# A helical minibinder for a Vibrionales GNAT-family acetyltransferase

The binder covered two neighbouring features of this acetyltransferase: the end of a helix bearing aromatic and aliphatic side chains, and a short acidic loop. The binder had 63 residues and approached with two helices. All structures and binding outcomes here were computational predictions, and none was measured.

Target sequence: MVRVAKIKDLDVLVSLFIAENEHNSDLAPDVVRKTEDVLNETELQDILSDENQLLIVSEHDGKVVGALLGNLADVKERRWTQSRTYGYIEELIVSSEARKLGVATGLVSYFSKWASALGASSVDLHVWSNNTGAIGFYTSAGFESKQNLLSKKLRS

Starting binder: SKEEEERTYELLQSLKAQLEMRRQEVEASGEPPTPEQEAEIKALLARVIATAARLVEIMIANQ

Predicted complex (target, then binder):
């Protein structure tokens, strides 16, 4: 079901990323611009040849219905900061038709195993606070709130 | 099996170490990699990526 993406997946990945961009733009219109310029072949090749990035897809009935893009991040030890390695989820996309098929769970599980095998002690992500569906999913998958980003608008 | 998982994990760590060592040798030289160095780094990189994917598949099969 879940496998590493291939160059042949470019067209379906572009479609998934466009849909995700539109969703994120609706959630945060003052930050996220709507665009169809979301992924090209060179960028996909770079991702697939980088040992610190992972792009995986979920197939159902021969169709790609979801994708996860993530990476490894290292935090170096400093005077007051402990060192750590963590996996980071940049994008998690499930087509609306494939909801409730365990697609998101399978993608996160694969990524978590990959990150753990490469030395990560945690998997982190950011999610818009008004994206209650994603927050509900991640909470049920064992994710906990770690930090809050607070913002105060200023007069222009 | 768990034995296959452990062997694959150890191979992954060894390949990562070899890749890092080769990259550091090129960086320390202060010069671009030779064709031989570039080929070895590319081959190690491909093996790291493939071995990591293989390990995850074994971990899933062992669940």
């Amino acid at each position: 079901m879940v496998r590493v993406a291939k160059i042949k997946d470019l067209d379906v990945l572009v479609s998934l990323f466009i849909a995700e961009n539109e969703h994120n733009s609706d959630l945060a219109p003052d930050v996220v611009r709507k665009t169809e310029d979301v992924l090209n072949e060179t960028e996909l090749q770079d991702i697939l040849s980088d040992e610190n990035q992972l792009l995986i897809v979920s197939e159902h009935d021969g169709k790609v219905v979801g994708a996860l893009l993530g990476n490894l991040a290292d935090v170096k030890e400093r005077r007051w900061t402990q060192s750590r390695t963590y996996g980071y989820i940049e994008e998690l996309i499930v087509s609306s038709e494939a909801r409730k098929l365990g697609v998101a769970t399978g993608l996160v599980s694969y990524f978590s195993k990959w990150a753990s095998a490469l030395g990560a002690s945690s998997v982190d992500l950011h999610v818009w606070s008004n994206n209650t569906g994603a927050i509900g999913f991640y909470t049920s998958a064992g994710f906990e709130s770690k930090q809050n980003l607070l913002s105060k608008k200023l007069r222009s | 099996s768990k034995e296959e998982e452990e062997r694959t994990y150890e191979l992954l760590q060894s390949l990562k170490a070899q890749l890092e060592m080769r990259r550091q040798e090129v960086e320390a030289s202060g010069e671009p990699p030779t064709p031989e160095q570039e080929a070895e780094i590319k081959a190690l990189l491909a093996r790291v990526i493939a071995t990591a994917a293989r390990l995850v598949e074994i971990m899933i099969a062992n669940q």

Each mutant was compared with the parent sequence, the best design up to that point. Residues belong to the binder unless assigned to the target.

## Helix 1 and the periphery

The first mutant combined L19Y, R23Y and A52E. Arg23 had formed a salt bridge with target Glu51, which Leu19 grazed, and Ala52 had brushed target Trp114. The resulting binder was predicted to be far looser than the parent sequence. It could not be placed reliably on the target. Losing the charge pair or putting an acid beside tryptophan could each have contributed.

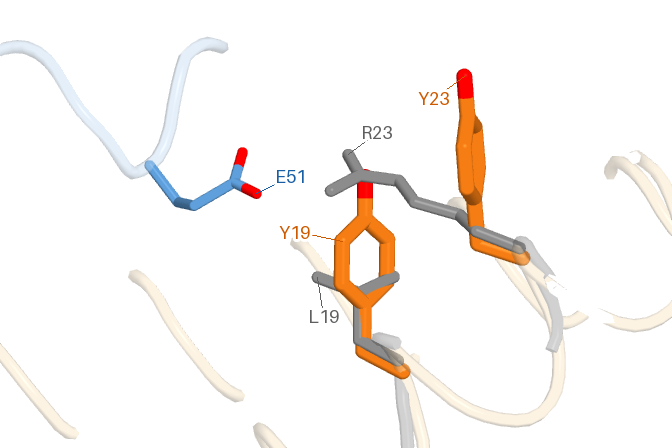
L19Y and R23Y near target Glu51, overlaid on the parent pose, with old side chains gray, new ones orange and target residues blue. The close-ups each come from a single predicted structure, whose polar contacts are dashed; only those that persist from model to model count as bonds in the text.

K16L replaced a lysine lying against target Leu118. With this mutation, the predicted hold on the target loosened sharply, and no dependable pose emerged. Target Leu118 ends a helix, where exposed carbonyls probably suit a positively charged hydrogen-bond donor better than leucine.

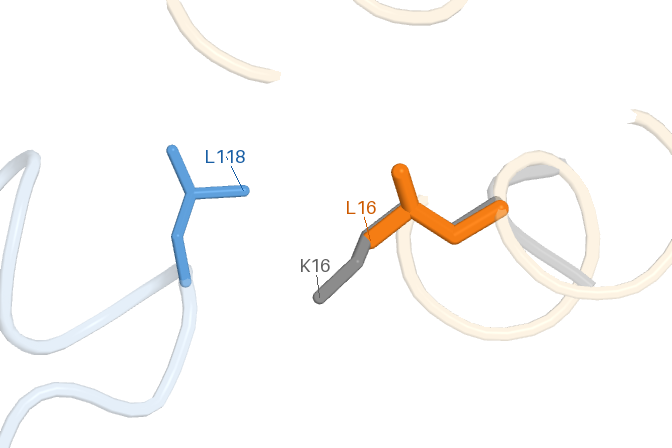
K16L beside target Leu118, overlaid on the parent pose.

E40V altered a helix 2 glutamate that had no lasting contact with the target. Following the mutation, modelled binding was much weaker. Valine also stayed clear of the target, so contacts did not explain the loss, although its low helix propensity might.

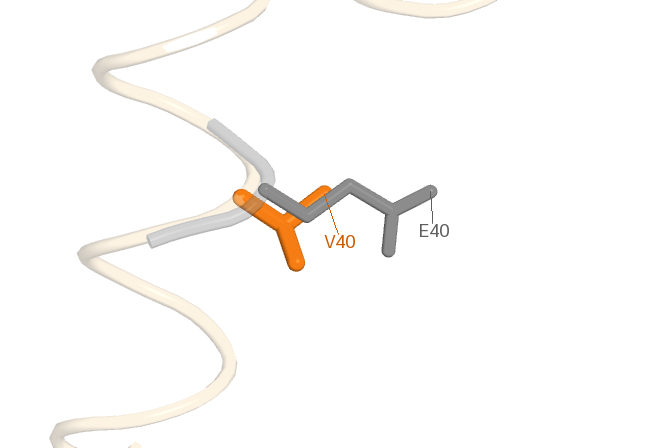
E40V, with no target residue close enough to be drawn.

E10F, R54E and I60V came together. Of the original residues, only Ile60 engaged the target, at Tyr110 and Lys113. This mutant was computed to bind far more loosely, and its position was uncertain. Shortening Ile60 may have cost packing, but the other mutations could also have been responsible.

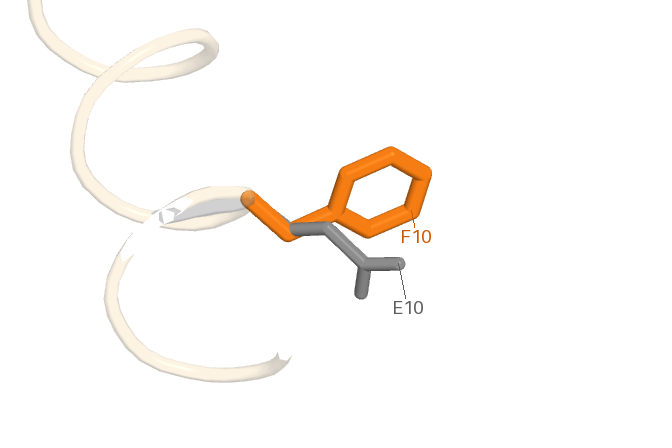
E10F overlaid on the parent pose, with no target residue close enough to be drawn.

## The target's helix end and acidic loop

K16R, M21A and E57D changed the lysine against target Leu118 and two residues that lacked persistent target contacts. The predicted hold tightened, and this mutant became the parent sequence. Arg16 kept the packing and added a hydrogen bond to the backbone of target Leu118. Ala21 remained clear, Asp57 grazed target Tyr110, and Leu55 eased away from target Ala117. Arginine capping the helix end was a plausible cause, though no mutation was isolated.

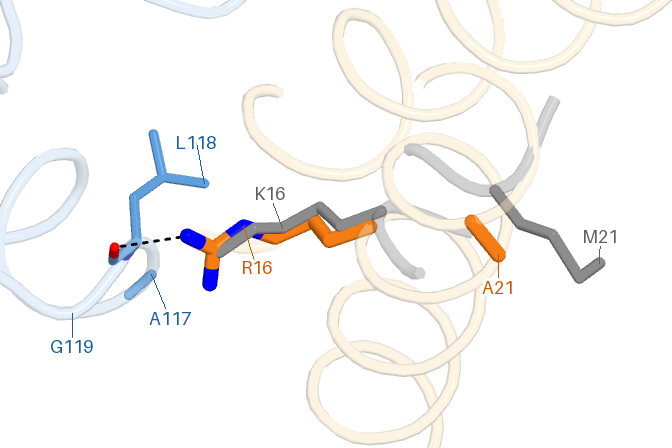
K16R and M21A, with target Ala117, Leu118 and Gly119.

L45Q replaced a helix 2 leucine resting on target Glu51. Following this mutation, the binder was expected to bind more strongly, and it was carried forward. Gln45 hydrogen-bonded to that glutamate, and Leu19 settled against it. Removing a bulky hydrophobic group from this spot beside the carboxylate may have been the benefit.

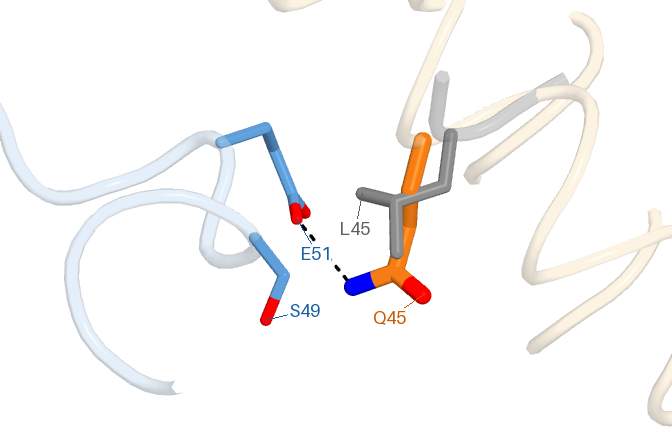
L45Q with target Ser49 and Glu51.

L12M, I49T and D57E followed. Leu12 had rested on target Ala117 and Leu118, Ile49 had covered target Ser49, Asp50 and Glu51, and Asp57 had grazed target Tyr110. The mutant was a much looser predicted binder. Met12 kept the same partners, but Thr49 only skimmed the loop and Glu57 lost contact. Leu55 closed on target Ala117, while Gln13 lost its hydrogen bond to that residue's backbone. Thinner loop coverage and the lost bond were both likely contributors.

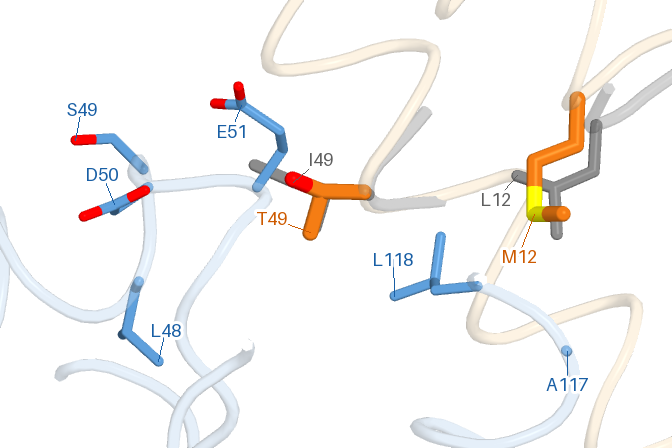
I49T and L12M with target Leu48 to Glu51, Ala117 and Leu118.

L12I, V48I and L55F altered Leu12 at the target's helix end, Val48 against target Glu51, and Leu55, which just reached target Ala117. The modelled hold loosened. Ile48 kept its contact, and Phe55 and Tyr9 pressed on target Ala117, but Ile12 made only glancing contact. The added aromatic packing may not have compensated for a poorer fit at position 12.

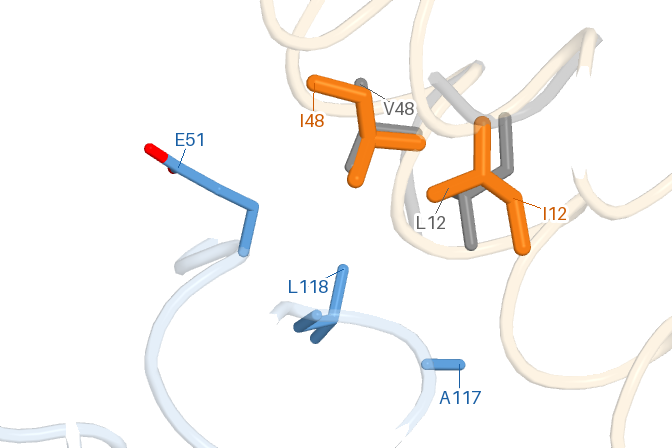
L12I and V48I with target Glu51, Ala117 and Leu118.

Q45A removed the side chain that hydrogen-bonded to target Glu51. Predicted binding stayed about as strong, and Gln45 was retained. Ala45 scarcely reached the glutamate, suggesting that the earlier gain owed more to losing leucine than to forming the bond.

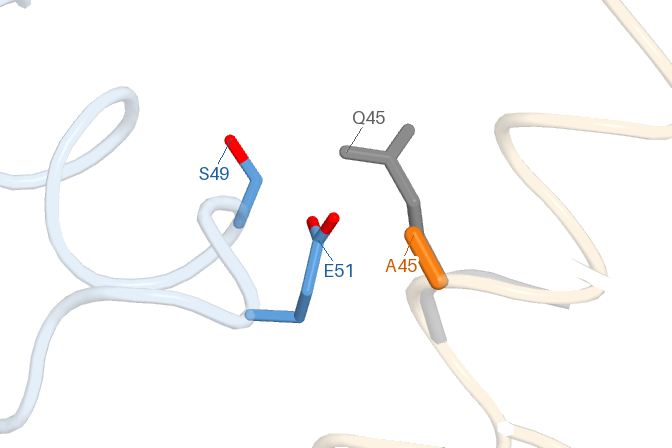
Q45A with target Ser49 and Glu51.

## Helix 2 and the surroundings of target Glu51

V56L enlarged a valine nestled among target Tyr110, Lys113 and Trp114. The resulting binder was computed to be far looser than the parent sequence. Leu56 met the same residues, but Ile60 lost its packing against target Lys113. The longer side chain probably propped helix 2 away from a snug site.

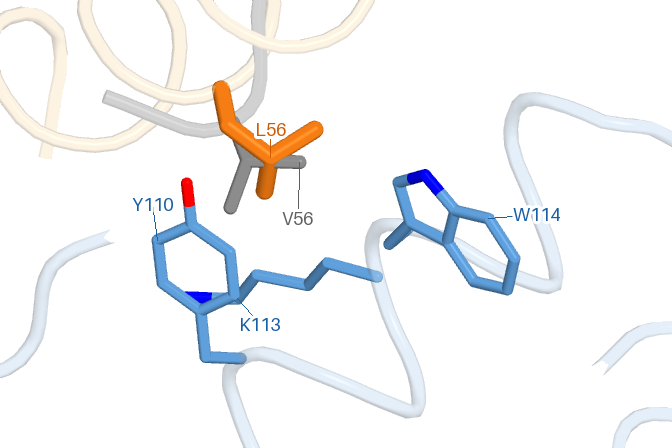
V56L among target Tyr110, Lys113 and Trp114.

R23K exchanged the arginine that paired with target Glu51. The expected hold was essentially unchanged, and arginine stayed. Lys23 preserved the salt bridge, while Gln45 gained packing against the glutamate. Either positive side chain appeared to serve.

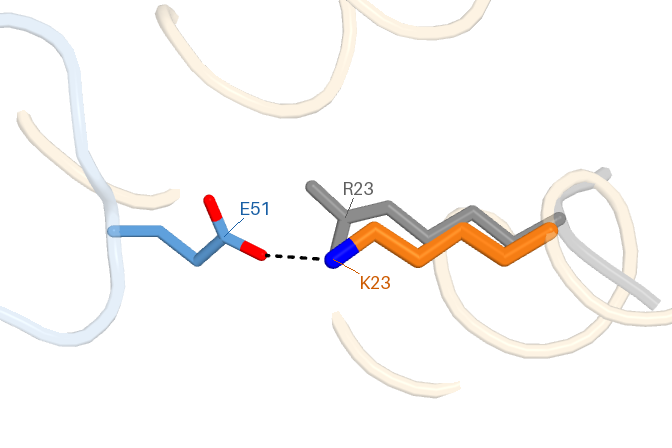
R23K with target Glu51.

L12K, Q45Y and A53S affected Leu12 against target Ala117 and Leu118, Gln45 bonded to target Glu51, and Ala53, which lightly touched target Val4 and Tyr110. Following these mutations, predicted binding was much weaker. No credible pose was obtained. A charge on the hydrophobic patch or a large ring beside the loop might have been at fault.

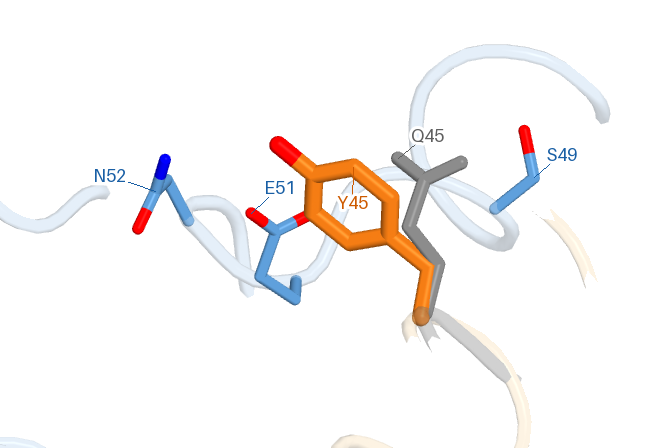
Q45Y near target Ser49, Glu51 and Asn52, overlaid on the parent pose.

V48L lengthened the valine against target Glu51. The mutant was modelled as about as tight a binder as the parent sequence, which was kept. Leu48 maintained the contact, suggesting some spare room here.

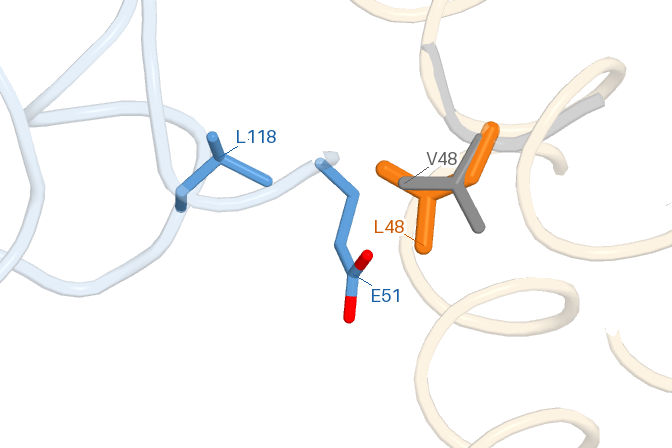
V48L with target Glu51 and Leu118.

## Hydrophobic contacts along helix 1 and beyond

Y9F, L19S and R23K changed Tyr9, which brushed target Ala117, and Leu19 and Arg23, which met target Glu51 through packing and charge respectively. The predicted hold loosened. Phe9 and Lys23 preserved their contacts, and Ser19 hydrogen-bonded to the glutamate while Gln45 ceased to. Because R23K alone had been neutral, losing the leucine's packing or the tyrosine's hydroxyl was the likelier cause.

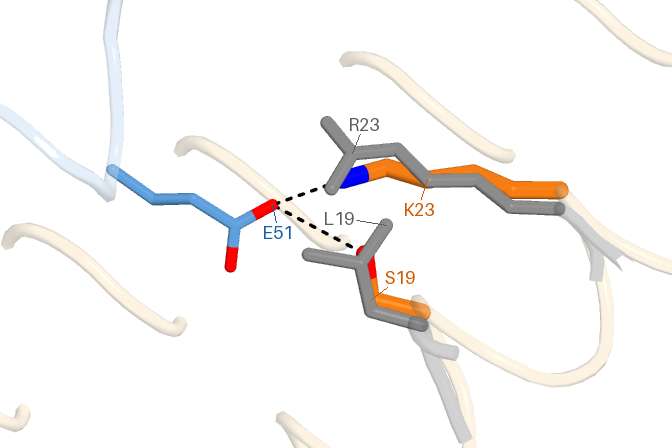
L19S and R23K with target Glu51.

L19A, A53V and I60Q replaced Leu19 on target Glu51, Ala53 near target Val4 and Tyr110, and Ile60 on target Tyr110 and Lys113. Computed binding became much weaker. Ala19 lost contact, Val53 leaned on target Val4, and Gln60 turned to hydrogen-bond with the backbone of target Val2. Asp57 bonded to target Tyr110 and Ala52 met target Leu118, but target Glu51 lost Val48 and its hydrogen bond from Gln45. The binder seemed to have shifted, trading established contacts for less useful ones.

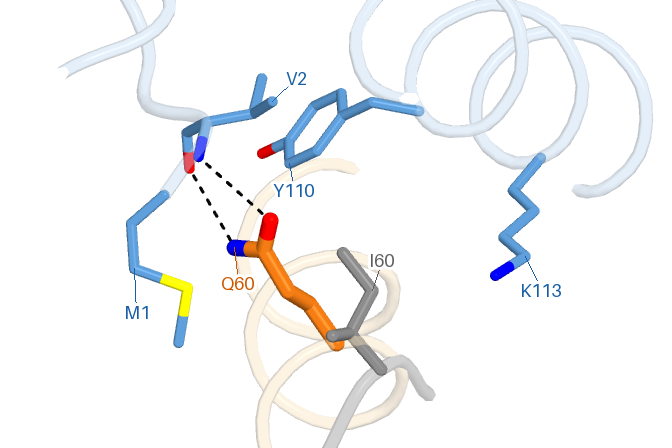
I60Q with target Met1, Val2, Tyr110 and Lys113.

L12F put a ring in place of the leucine on target Ala117 and Leu118. The result was a looser predicted binder. Phe12 touched the same residues, so the contacts offered no explanation, although the rigid ring may have fitted less well.

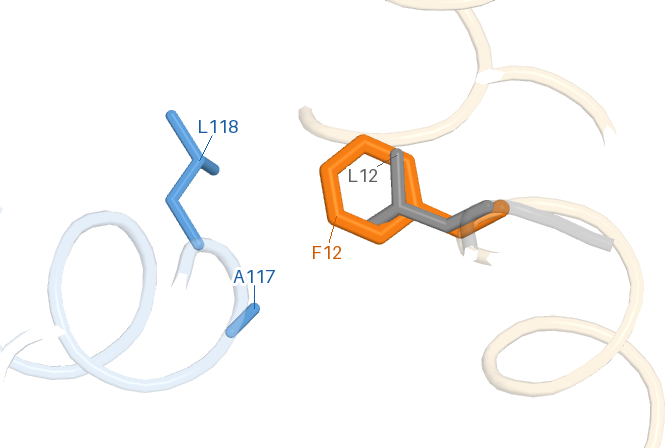
L12F with target Ala117 and Leu118.

## The interface as a whole

The best design carried K16R, M21A, L45Q and E57D. It was predicted to bind far more strongly than the starting binder, with a confidently modelled interface.

Final binder: SKEEEERTYELLQSLRAQLEARRQEVEASGEPPTPEQEAEIKALQARVIATAARLVDIMIANQ

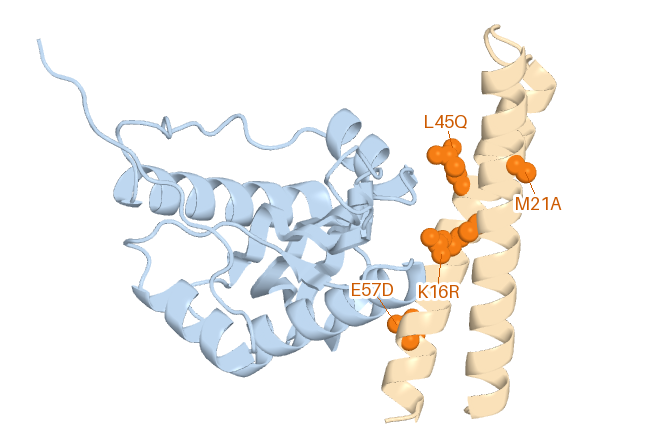
The final complex, with the target pale blue, the binder pale orange and mutated side chains as orange spheres.

At the target's helix end, the predictions favored Leu12 against target Ala117 and Leu118, with Gln13 and Arg16 donating hydrogen bonds to their backbone. Along that helix, they favored a compact Val56 among target Tyr110, Lys113 and Trp114, accompanied by Met59 and Ile60.

At the target's acidic loop, they favored arginine or lysine at position 23, glutamine or alanine at 45, and valine or leucine at 48. Leu19 and Ile49 also appeared worth keeping, although they, like Ile60, were changed only in combinations.

The predictions argued against phenylalanine at 12, leucine at 16, 45 or 56, and valine at the outlying position 40. New hydrogen bonds did not rescue mutants that gave up established hydrophobic packing.